Substitutions in a helical minibinder against a putative gamma-glutamylcyclotransferase

The target is a putative gamma-glutamylcyclotransferase from Pseudomonadota, and the sequence used here may be just one domain of it. The site of interest combines a helix and loop near the N-terminus with a helix near the C-terminus and the proline-rich tail that follows. Every structure below is computed, and every statement about binding comes from a prediction of the interface, with nothing measured.

Target sequence: MDHCFTYGSLMCEDIFTAVTGLVLRPEAAVLEGYARHPVIGTDYPGVRRRDGARVPGRLYRNVSPAGVAYLDRFEGDEYRRERLEVTLCDGHTVAAWVYVFDTAQGHRLDAGPWDFEHFLREGKARFLLRHPPAPL

Starting binder: MEKLLKIFKSPELKIIIKIFSFIAKKIVKKARKNPEFAKKNEETLIKIARYSAQIEVLIFLIKESGDNSEEDKKLIKEFEKYKKELKEELLKLN

This is the structural model for those sequences.
């Protein structure tokens, strides 16, 4: 059973469960050494290595192998799944899968920060309309 | 974007969602009563859990992108019923 760190749309529990079929309670965590940026022309983000930066996110513990397979399909070829350490609120670190944006596609990341609160207010509905519950 | 929401509110899709939710609920109830059936159909039960969460996402979309009409309110209430019943059955499975 593996942990998954999320930093974009999957921070939303409803989206996470719609993708994986798992009902898991996430917890706050931070990915050190990476920066989170918008993917140009979309409502979702990618992370790339950036010394001194940090990415706030949510950790889902004990994601089943089937759940990871569904996540791989959802993330597609824009991301690479890497095993990285993330820091919990109590300062402990745990290893977790992280979907890091493909470095070959790095030109597709905007320079500014990706704002999760803005996503919740403005981008989530648009994102879900572009990625409707499938297959329905 | 409004085109996709219009499709989700169509009479055809509403009927499909009603039927799928009914069938999914029956499958989960059978799995609760029959451990061998549950084990044999584990992948199907995972897909049903995903479907249940997708109904919740659909409710969110109607609330956020709809026009708050009486038709929208009735649709939301109906879908919330299907989602609630299915989720309750899924929680009892383990």
């Amino acid at each position: 059973m593996d942990h998954c760190f999320t930093y974009g749309s999957l921070m939303c529990e409803d989206i996470f469960t719609a993708v994986t079929g798992l009902v898991l309670r996430p917890e706050a965590a931070v990915l050190e050494g990476y920066a989170r940026h918008p993917v140009i022309g979309t409502d979702y983000p990618g992370v790339r290595r950036r010394d001194g930066a940090r990415v706030p996110g949510r950790l889902y513990r004990n994601v089943s192998p089937a759940g990871v397979a569904y996540l791989d399909r959802f993330e597609g070829d824009e991301y690479r799944r890497e095993r990285l350490e993330v820091t919990l609120c109590d300062g402990h670190t745990v290893a977790a899968w992280v979907y890091v944006f493909d470095t070959a596609q790095g030109h597709r990341l905007d320079a500014g920060p990706w704002d999760f609160e803005h996503f919740l207010r403005e981008g989530k509905a648009r994102f879900l309309l572009r990625h409707p519950p499938a297959p329905l | 974007m409004e085109k996709l929401l219009k499709i989700f509110k169509s009479p055809e899709l509403k009927i499909i969602i009603k039927i799928f939710s009914f069938i999914a609920k029956k499958i989960v109830k059978k799995a609760r009563k029959n451990p061998e059936f549950a084990k044999k159909n584990e992948e199907t039960l995972i897909k049903i859990a995903r479907y249940s969460a997708q109904i919740e996402v659909l409710i969110f979309l109607i609330k956020e992108s709809g026009d708050n009409s009486e038709e929208d309110k009735k649709l939301i209430k109906e879908f919330e019923k299907y989602k609630k019943e299915l989720k309750e059955e899924l929680l009892k499975l383990n």

The binder has 94 residues in four helices. Each variant is made from the working design, meaning the best one so far, and compared with it. The starting binder cannot be placed on the target with confidence, so its residues have no reliable contacts to describe.

The first variant puts leucine in place of the binder's Glu89, in helix 4. This is predicted to diminish binding. The placement is still uncertain, so no contact explains the cost of trading an acid for a hydrophobic side chain.

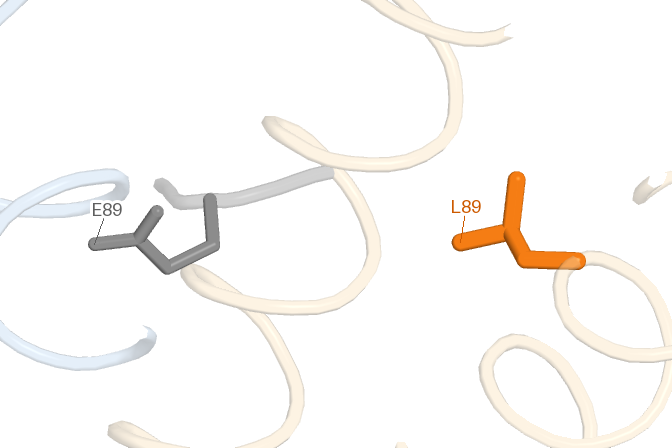
Leucine in place of Glu89, with the old binder laid onto the new pose and no target residue near enough to draw; close-ups show the old side chain in gray, the new in orange and target residues in blue. Throughout, dashed lines are the polar contacts of just the one model drawn; a bond that most other predictions lack is treated as absent in the text.

Next comes methionine in place of Arg50, in helix 3, which keeps a long side chain but removes its charge. The modelled interaction gets weaker. Arginine's charge or hydrogen-bond donors may matter, though without a dependable pose that is only a guess.

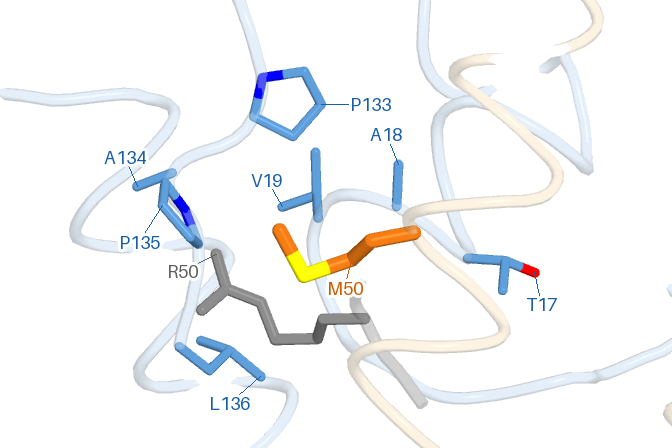
Methionine in place of Arg50, with target residues Thr17 to Val19 and Pro133 to Leu136.

Two substitutions in helix 3 follow together, glutamate in place of Ile46 and lysine in place of Gln54. The pair is predicted to diminish binding. Both introduce a charge, but the binder remains unsettled on the target and their effects cannot be separated.

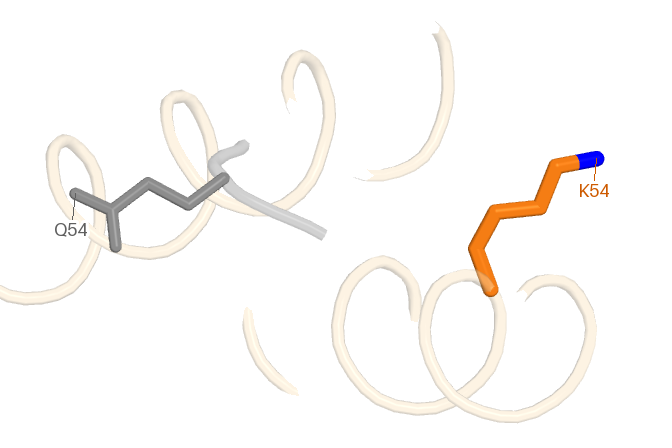
Lysine in place of Gln54, with the old binder laid onto the new pose and no target residue within drawing range.

Tyrosine in place of Phe20 adds a hydroxyl to a ring in the binder's helix 2. Predicted binding stays about the same, and no clear docking emerges. The substitution is not kept.

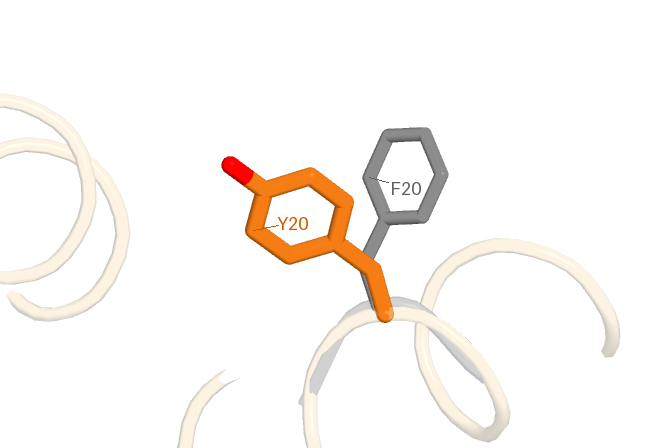
Tyrosine in place of Phe20, with the old binder laid onto the new pose and no target residue nearby.

Back in helix 3, a variant has leucine in place of Arg50. The modelled interaction weakens, and the pose remains unreliable. Since both a flexible and a branched hydrophobic residue fall short, the position probably prefers something that arginine's polar end provides.

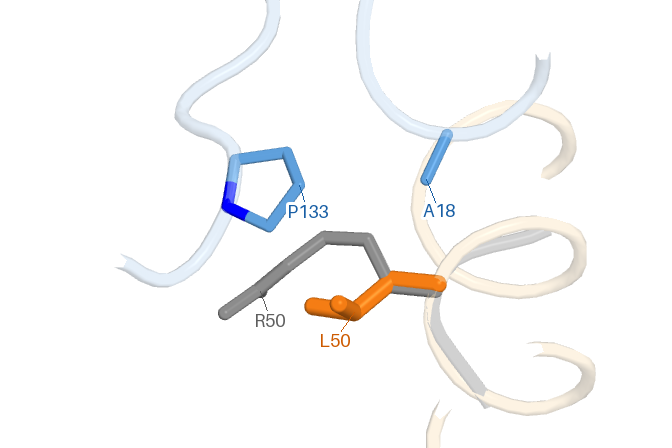
Leucine in place of Arg50, with the target's Ala18 and Pro133.

Leucine in place of Arg50 is then combined with glutamine in place of Leu5, in helix 1. This too is predicted to diminish binding, with no trustworthy placement. The leucine is unfavorable by itself, so little can be concluded about the glutamine.

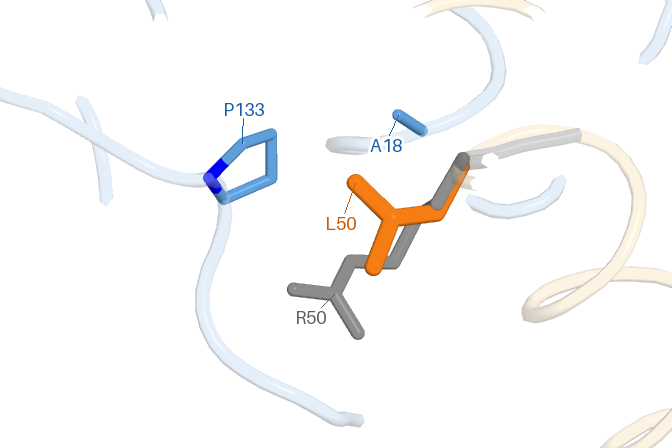
Leucine in place of Arg50 in the double variant, with the target's Ala18 and Pro133.

Another variant puts methionine in place of Val57, in helix 3, where the valine has no established partner. The modelled interaction gets much stronger, and this becomes the working design. The binder now docks convincingly, with Met57 lying against the target's Asp14, Ile15, Leu128 and Pro133. Those residues come from both ends of the target chain and form a largely hydrophobic patch. Methionine is long and flexible, so it probably reaches into a space that the short, branched valine cannot fill.

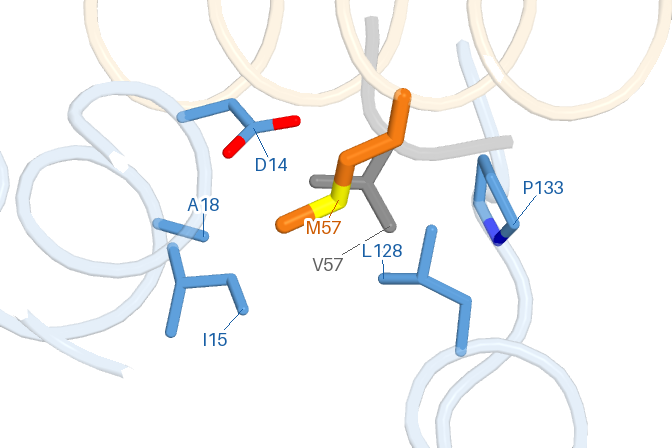
Methionine in place of Val57, with the target's Asp14, Ile15, Ala18, Leu128 and Pro133.

On that background comes glutamate in place of Asp72, a helix 4 residue with no consistent contact with the target. The substitution is predicted to diminish binding greatly, and the well-defined pose is lost. The contacts do not explain this. Aspartate near the start of a helix can stabilize the local structure, so an indirect effect on the binder's fold is possible.

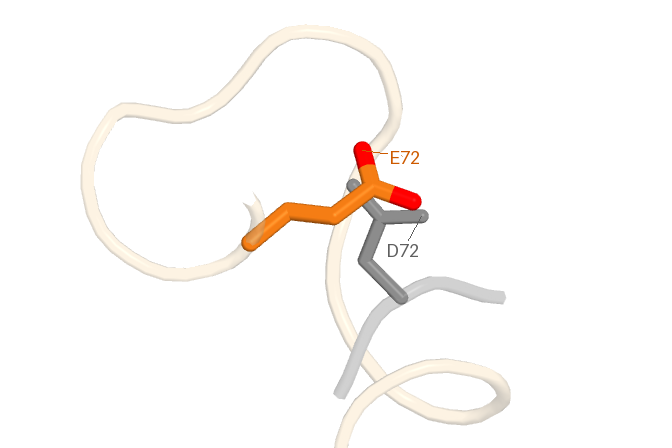
Glutamate in place of Asp72, with the variant laid onto the earlier pose and no target residue close enough to show.

The next variant has valine in place of Ala49 and phenylalanine in place of Tyr51. In helix 3, the alanine rests on the target's Gly21 and the tyrosine on its Pro135 and Leu136. The modelled interaction becomes much weaker. Val49 still meets Gly21, but Phe51 has no stable partner and the binder shifts. Its Met1, Leu4 and Leu61 pick up contacts at the target's Arg126 or Leu129, while its Ile16 and Phe20 leave Leu136 and its Ala53 leaves Asp14. Extra bulk against the glycine, the missing hydroxyl, or both could be responsible.

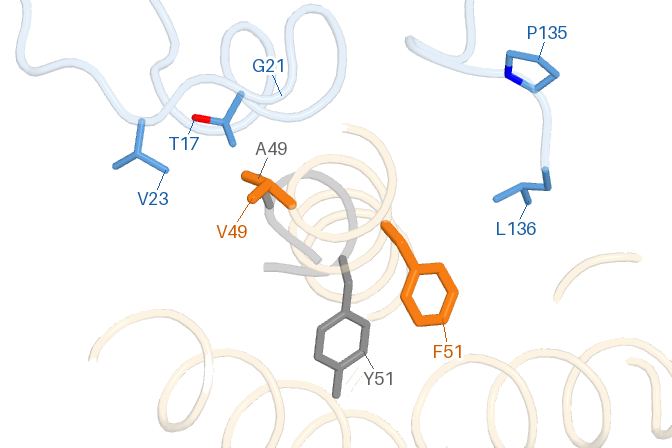
Valine in place of Ala49 and phenylalanine in place of Tyr51, with the target's Thr17, Gly21, Val23, Pro135 and Leu136.

Serine in place of Glu12 alters a helix 2 residue that does not regularly touch the target. Predicted binding is essentially unchanged, and the glutamate stays. The serine finds no partner either. Elsewhere, the binder's Arg50, Tyr51 and Leu61 lose contact with the target's Gly21, Pro135 and Leu128, respectively, which suggests that these particular contacts are dispensable.

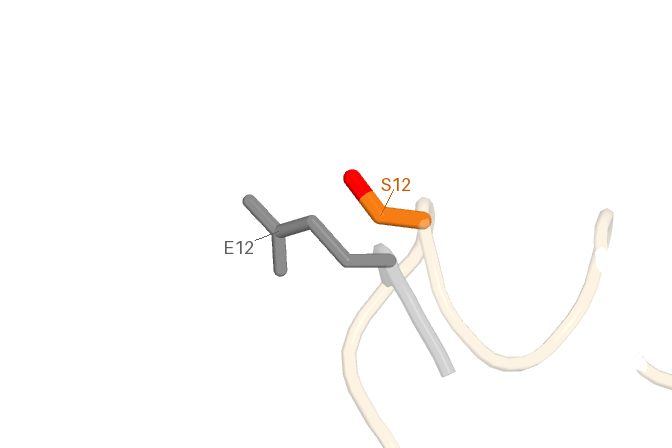
Serine in place of Glu12, with no target residue near enough to appear.

Methionine in place of Ile55 is then paired with leucine in place of Met57. The isoleucine touches the target's Pro135, and Met57 sits among Asp14, Ile15, Leu128 and Pro133. Together they are predicted to diminish binding. Met55 makes no lasting contact, and Leu57 keeps Asp14, Ile15 and Leu128 but misses Pro133. The binder's Ala53 and Glu56 also leave Asp14 and its Ile16 leaves Leu136, and new contacts with the target's Thr20, Tyr70 and Leu129 do not compensate. Leucine's shorter reach would fit the idea that position 57 needs length, but the change at 55 may contribute too.

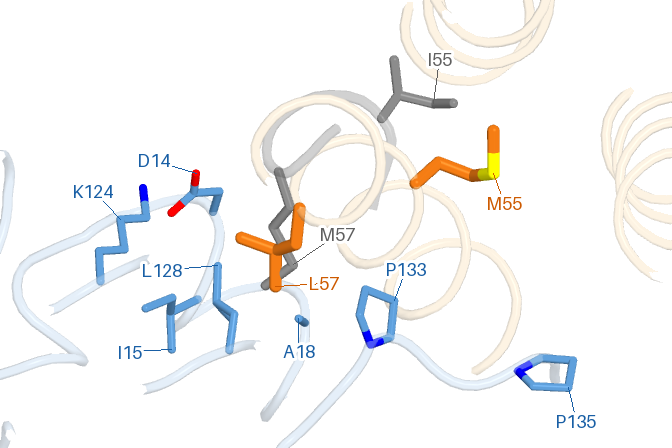
Leucine in place of Met57 and methionine in place of Ile55, with target residues including Asp14, Ile15, Leu128, Pro133 and Pro135.

In helix 1, a variant puts leucine in place of Phe8, whose ring leans on the target's Pro133. The modelled interaction holds about level, and the working design is unchanged. The leucine does not reach the proline, and a few other contacts lapse, including those of the binder's Ile16 and Tyr51 with Leu136 and Pro135. The ring appears to contribute little to the interface.

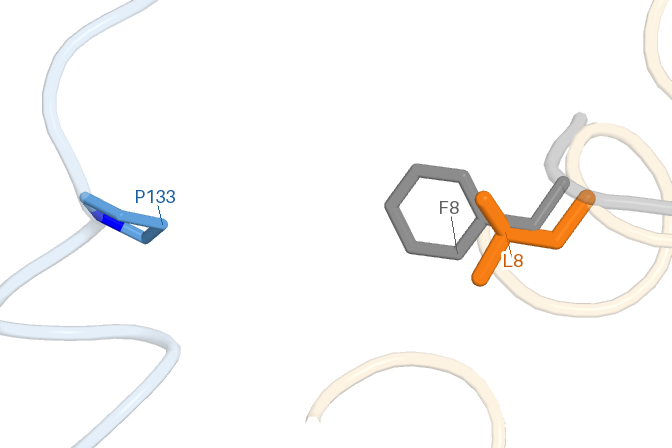
Leucine in place of Phe8, with the target's Pro133.

Next are methionine in place of Glu56 and valine in place of Met57. Glu56 lies against the target's Asp14, one negative charge beside another, and Met57 occupies the neighboring hydrophobic patch. This combination is predicted to diminish binding sharply, and the binder no longer has a reliable pose. Every earlier design with Val57 also lacks one, so the return to valine is the likely cause, although Met56 is not tested alone.

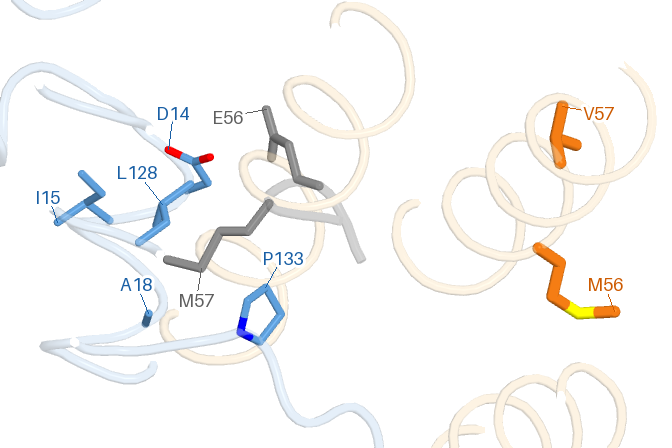
Valine in place of Met57 and methionine in place of Glu56, with the variant laid onto the earlier pose beside the target's Asp14, Ile15, Ala18, Leu128 and Pro133.

Glutamine in place of Glu56, on its own, removes the charge next to the target's Asp14 while keeping nearly the same shape. The modelled interaction gets weaker. Gln56 still touches Asp14, while the binder's Tyr51 and Leu61 slip off Pro135 and Pro133. Relieving a repulsion would normally be expected to help, and these small losses do not clearly explain the result. The glutamate may have some role within the binder itself.

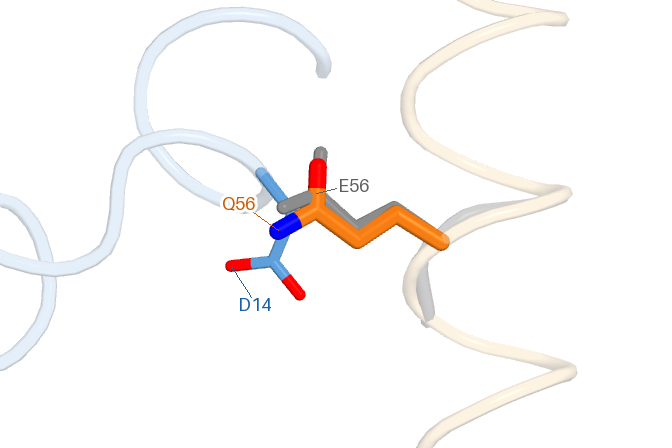
Glutamine in place of Glu56, with the target's Asp14.

Tryptophan in place of Phe20 enlarges a binder ring that touches the target's Leu136. It is predicted to leave binding about where it is, and is not carried forward. The tryptophan has no consistent contact, and the binder's Tyr51 loses Pro135. Position 20 seems peripheral, since it gives up the target's terminal leucine at no evident cost.

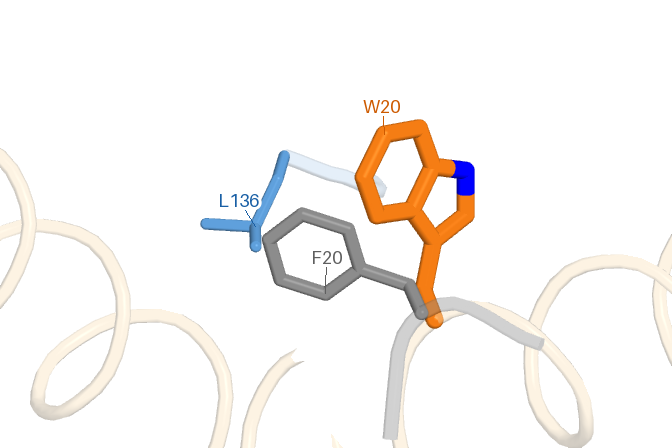
Tryptophan in place of Phe20, with the target's Leu136.

Another helix 3 variant has leucine in place of Phe60, which spreads across the target's Lys124, Ala125 and Leu128. The modelled interaction becomes far weaker. Leu60 retains only Lys124. The binder's Ile16, Phe20 and Tyr51 lose contacts with the target's tail, though its Gln54 gains one at Leu136. Hydrophobicity alone appears insufficient here, probably because it takes a broad ring to cover adjacent turns of the target helix.

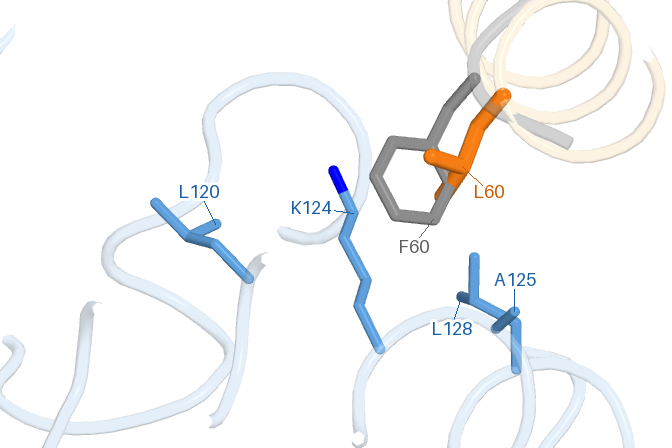
Leucine in place of Phe60, with the target's Leu120, Lys124, Ala125 and Leu128.

The following variant combines valine in place of Ala24 with glutamine in place of Glu64. The binder's Ala24, in helix 2, has no regular target partner, and its Glu64, in helix 3, only grazes the target's Arg121. The pair is predicted to boost binding, and both substitutions enter the working design. Val24 remains off the interface, while Gln64 forms a hydrogen bond to the backbone of Arg121. A few contacts with the tail drop away. An amide can donate a hydrogen bond to a backbone carbonyl, which a charged carboxylate cannot, so glutamine is a plausible source of the gain. Valine could also help through the binder's own packing, and neither is tested alone.

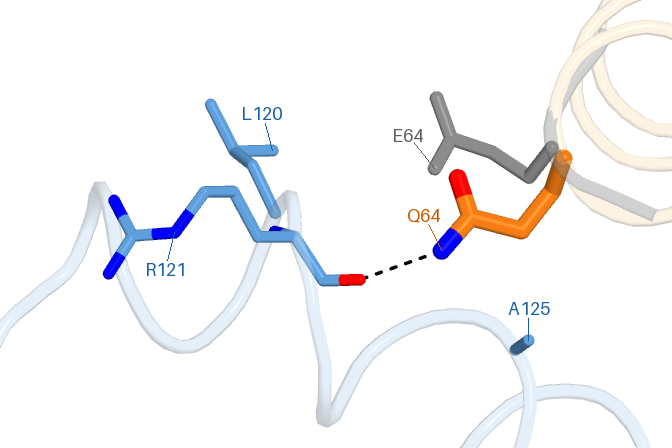
Glutamine in place of Glu64, with the target's Leu120, Arg121 and Ala125.

From there, a variant has valine in place of Gln54 and glutamine in place of Phe60. Gln54 lies against the target's Pro133 and Leu136 and hydrogen-bonds to the backbone of Ala134, while Phe60 covers Lys124, Ala125 and Leu128. These substitutions are predicted to diminish binding substantially. Val54 loses hold of the tail, Gln60 merely brushes Lys124, and the binder's Arg50 leaves Gly21. Valine has no side-chain group for hydrogen bonding, and glutamine is a poor match for a nonpolar surface. Both probably hurt, though their shares are unknown.

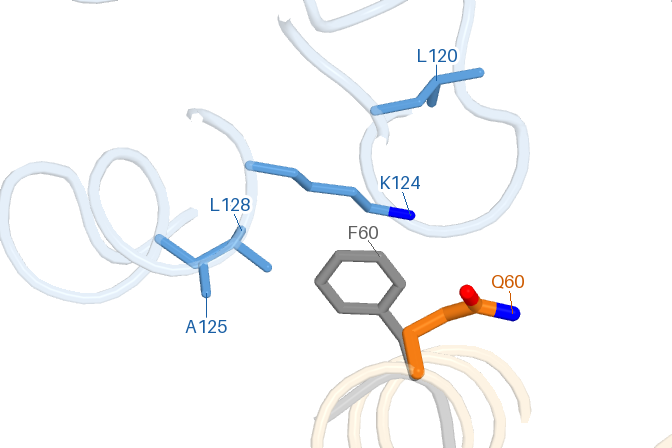
Glutamine in place of Phe60, with the target's Leu120, Lys124, Ala125 and Leu128.

Serine in place of Lys25 changes a residue in the binder's helix 2 that has no persistent target contact. The modelled interaction is about as strong as before, and the lysine stays. Serine makes no contact either, as would be expected for a position outside the interface.

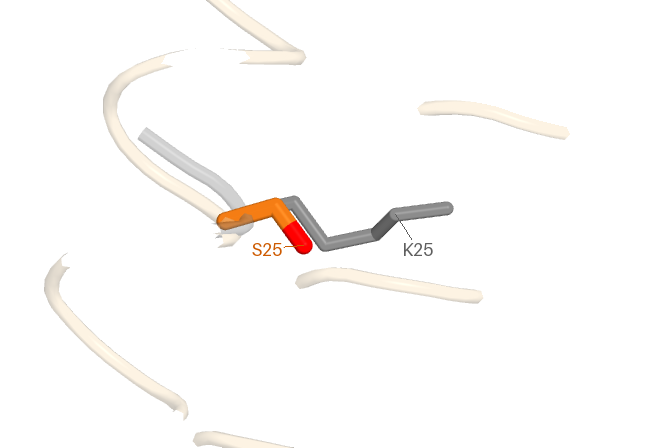
Serine in place of Lys25, with no target residue in drawing range.

The best design overall is therefore the starting binder with methionine in place of Val57, valine in place of Ala24 and glutamine in place of Glu64. Its modelled interaction is much stronger than at the start, and its interface is predicted with confidence.

Final binder: MEKLLKIFKSPELKIIIKIFSFIVKKIVKKARKNPEFAKKNEETLIKIARYSAQIEMLIFLIKQSGDNSEEDKKLIKEFEKYKKELKEELLKLN

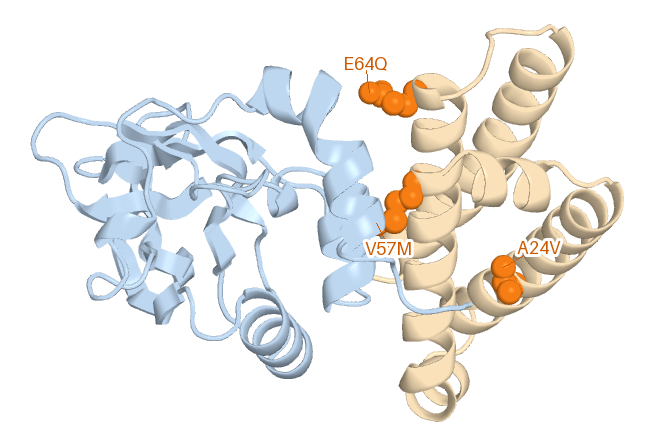
The whole final complex, with the target in pale blue, the binder in pale orange and the side chains that differ from the start as orange spheres.

For this target, the predictions favor an interface carried by the binder's helix 3. The clearest preferences are a long, flexible hydrophobic side chain at 57, reaching the target's Ile15, Leu128 and Pro133, and a broad aromatic ring at 60, over Lys124, Ala125 and Leu128. Around these, they favor polar side chains that bond to the target's backbone: Arg50 to Ala18 and Val19, Gln54 to Ala134, and Gln64 to Arg121. The evidence for the two glutamines comes only from paired substitutions.

Helix 4 and the binder's C-terminus add a second patch, seen in the model but not tested directly. There the binder's Lys87 forms a salt bridge with the target's Glu13, Leu90 and Leu91 rest on the loop around Val23, and Asn94 hydrogen-bonds to that valine's backbone.

The predictions argue against shortening the side chains at 57 or 60, making 50 hydrophobic, or changing Ala49 and Tyr51 together to valine and phenylalanine. They also favor keeping Glu56, Asp72 and Glu89, for reasons the contacts do not reveal. Binder positions 8, 12, 20 and 25 tolerate the substitutions tried, with no predicted gain.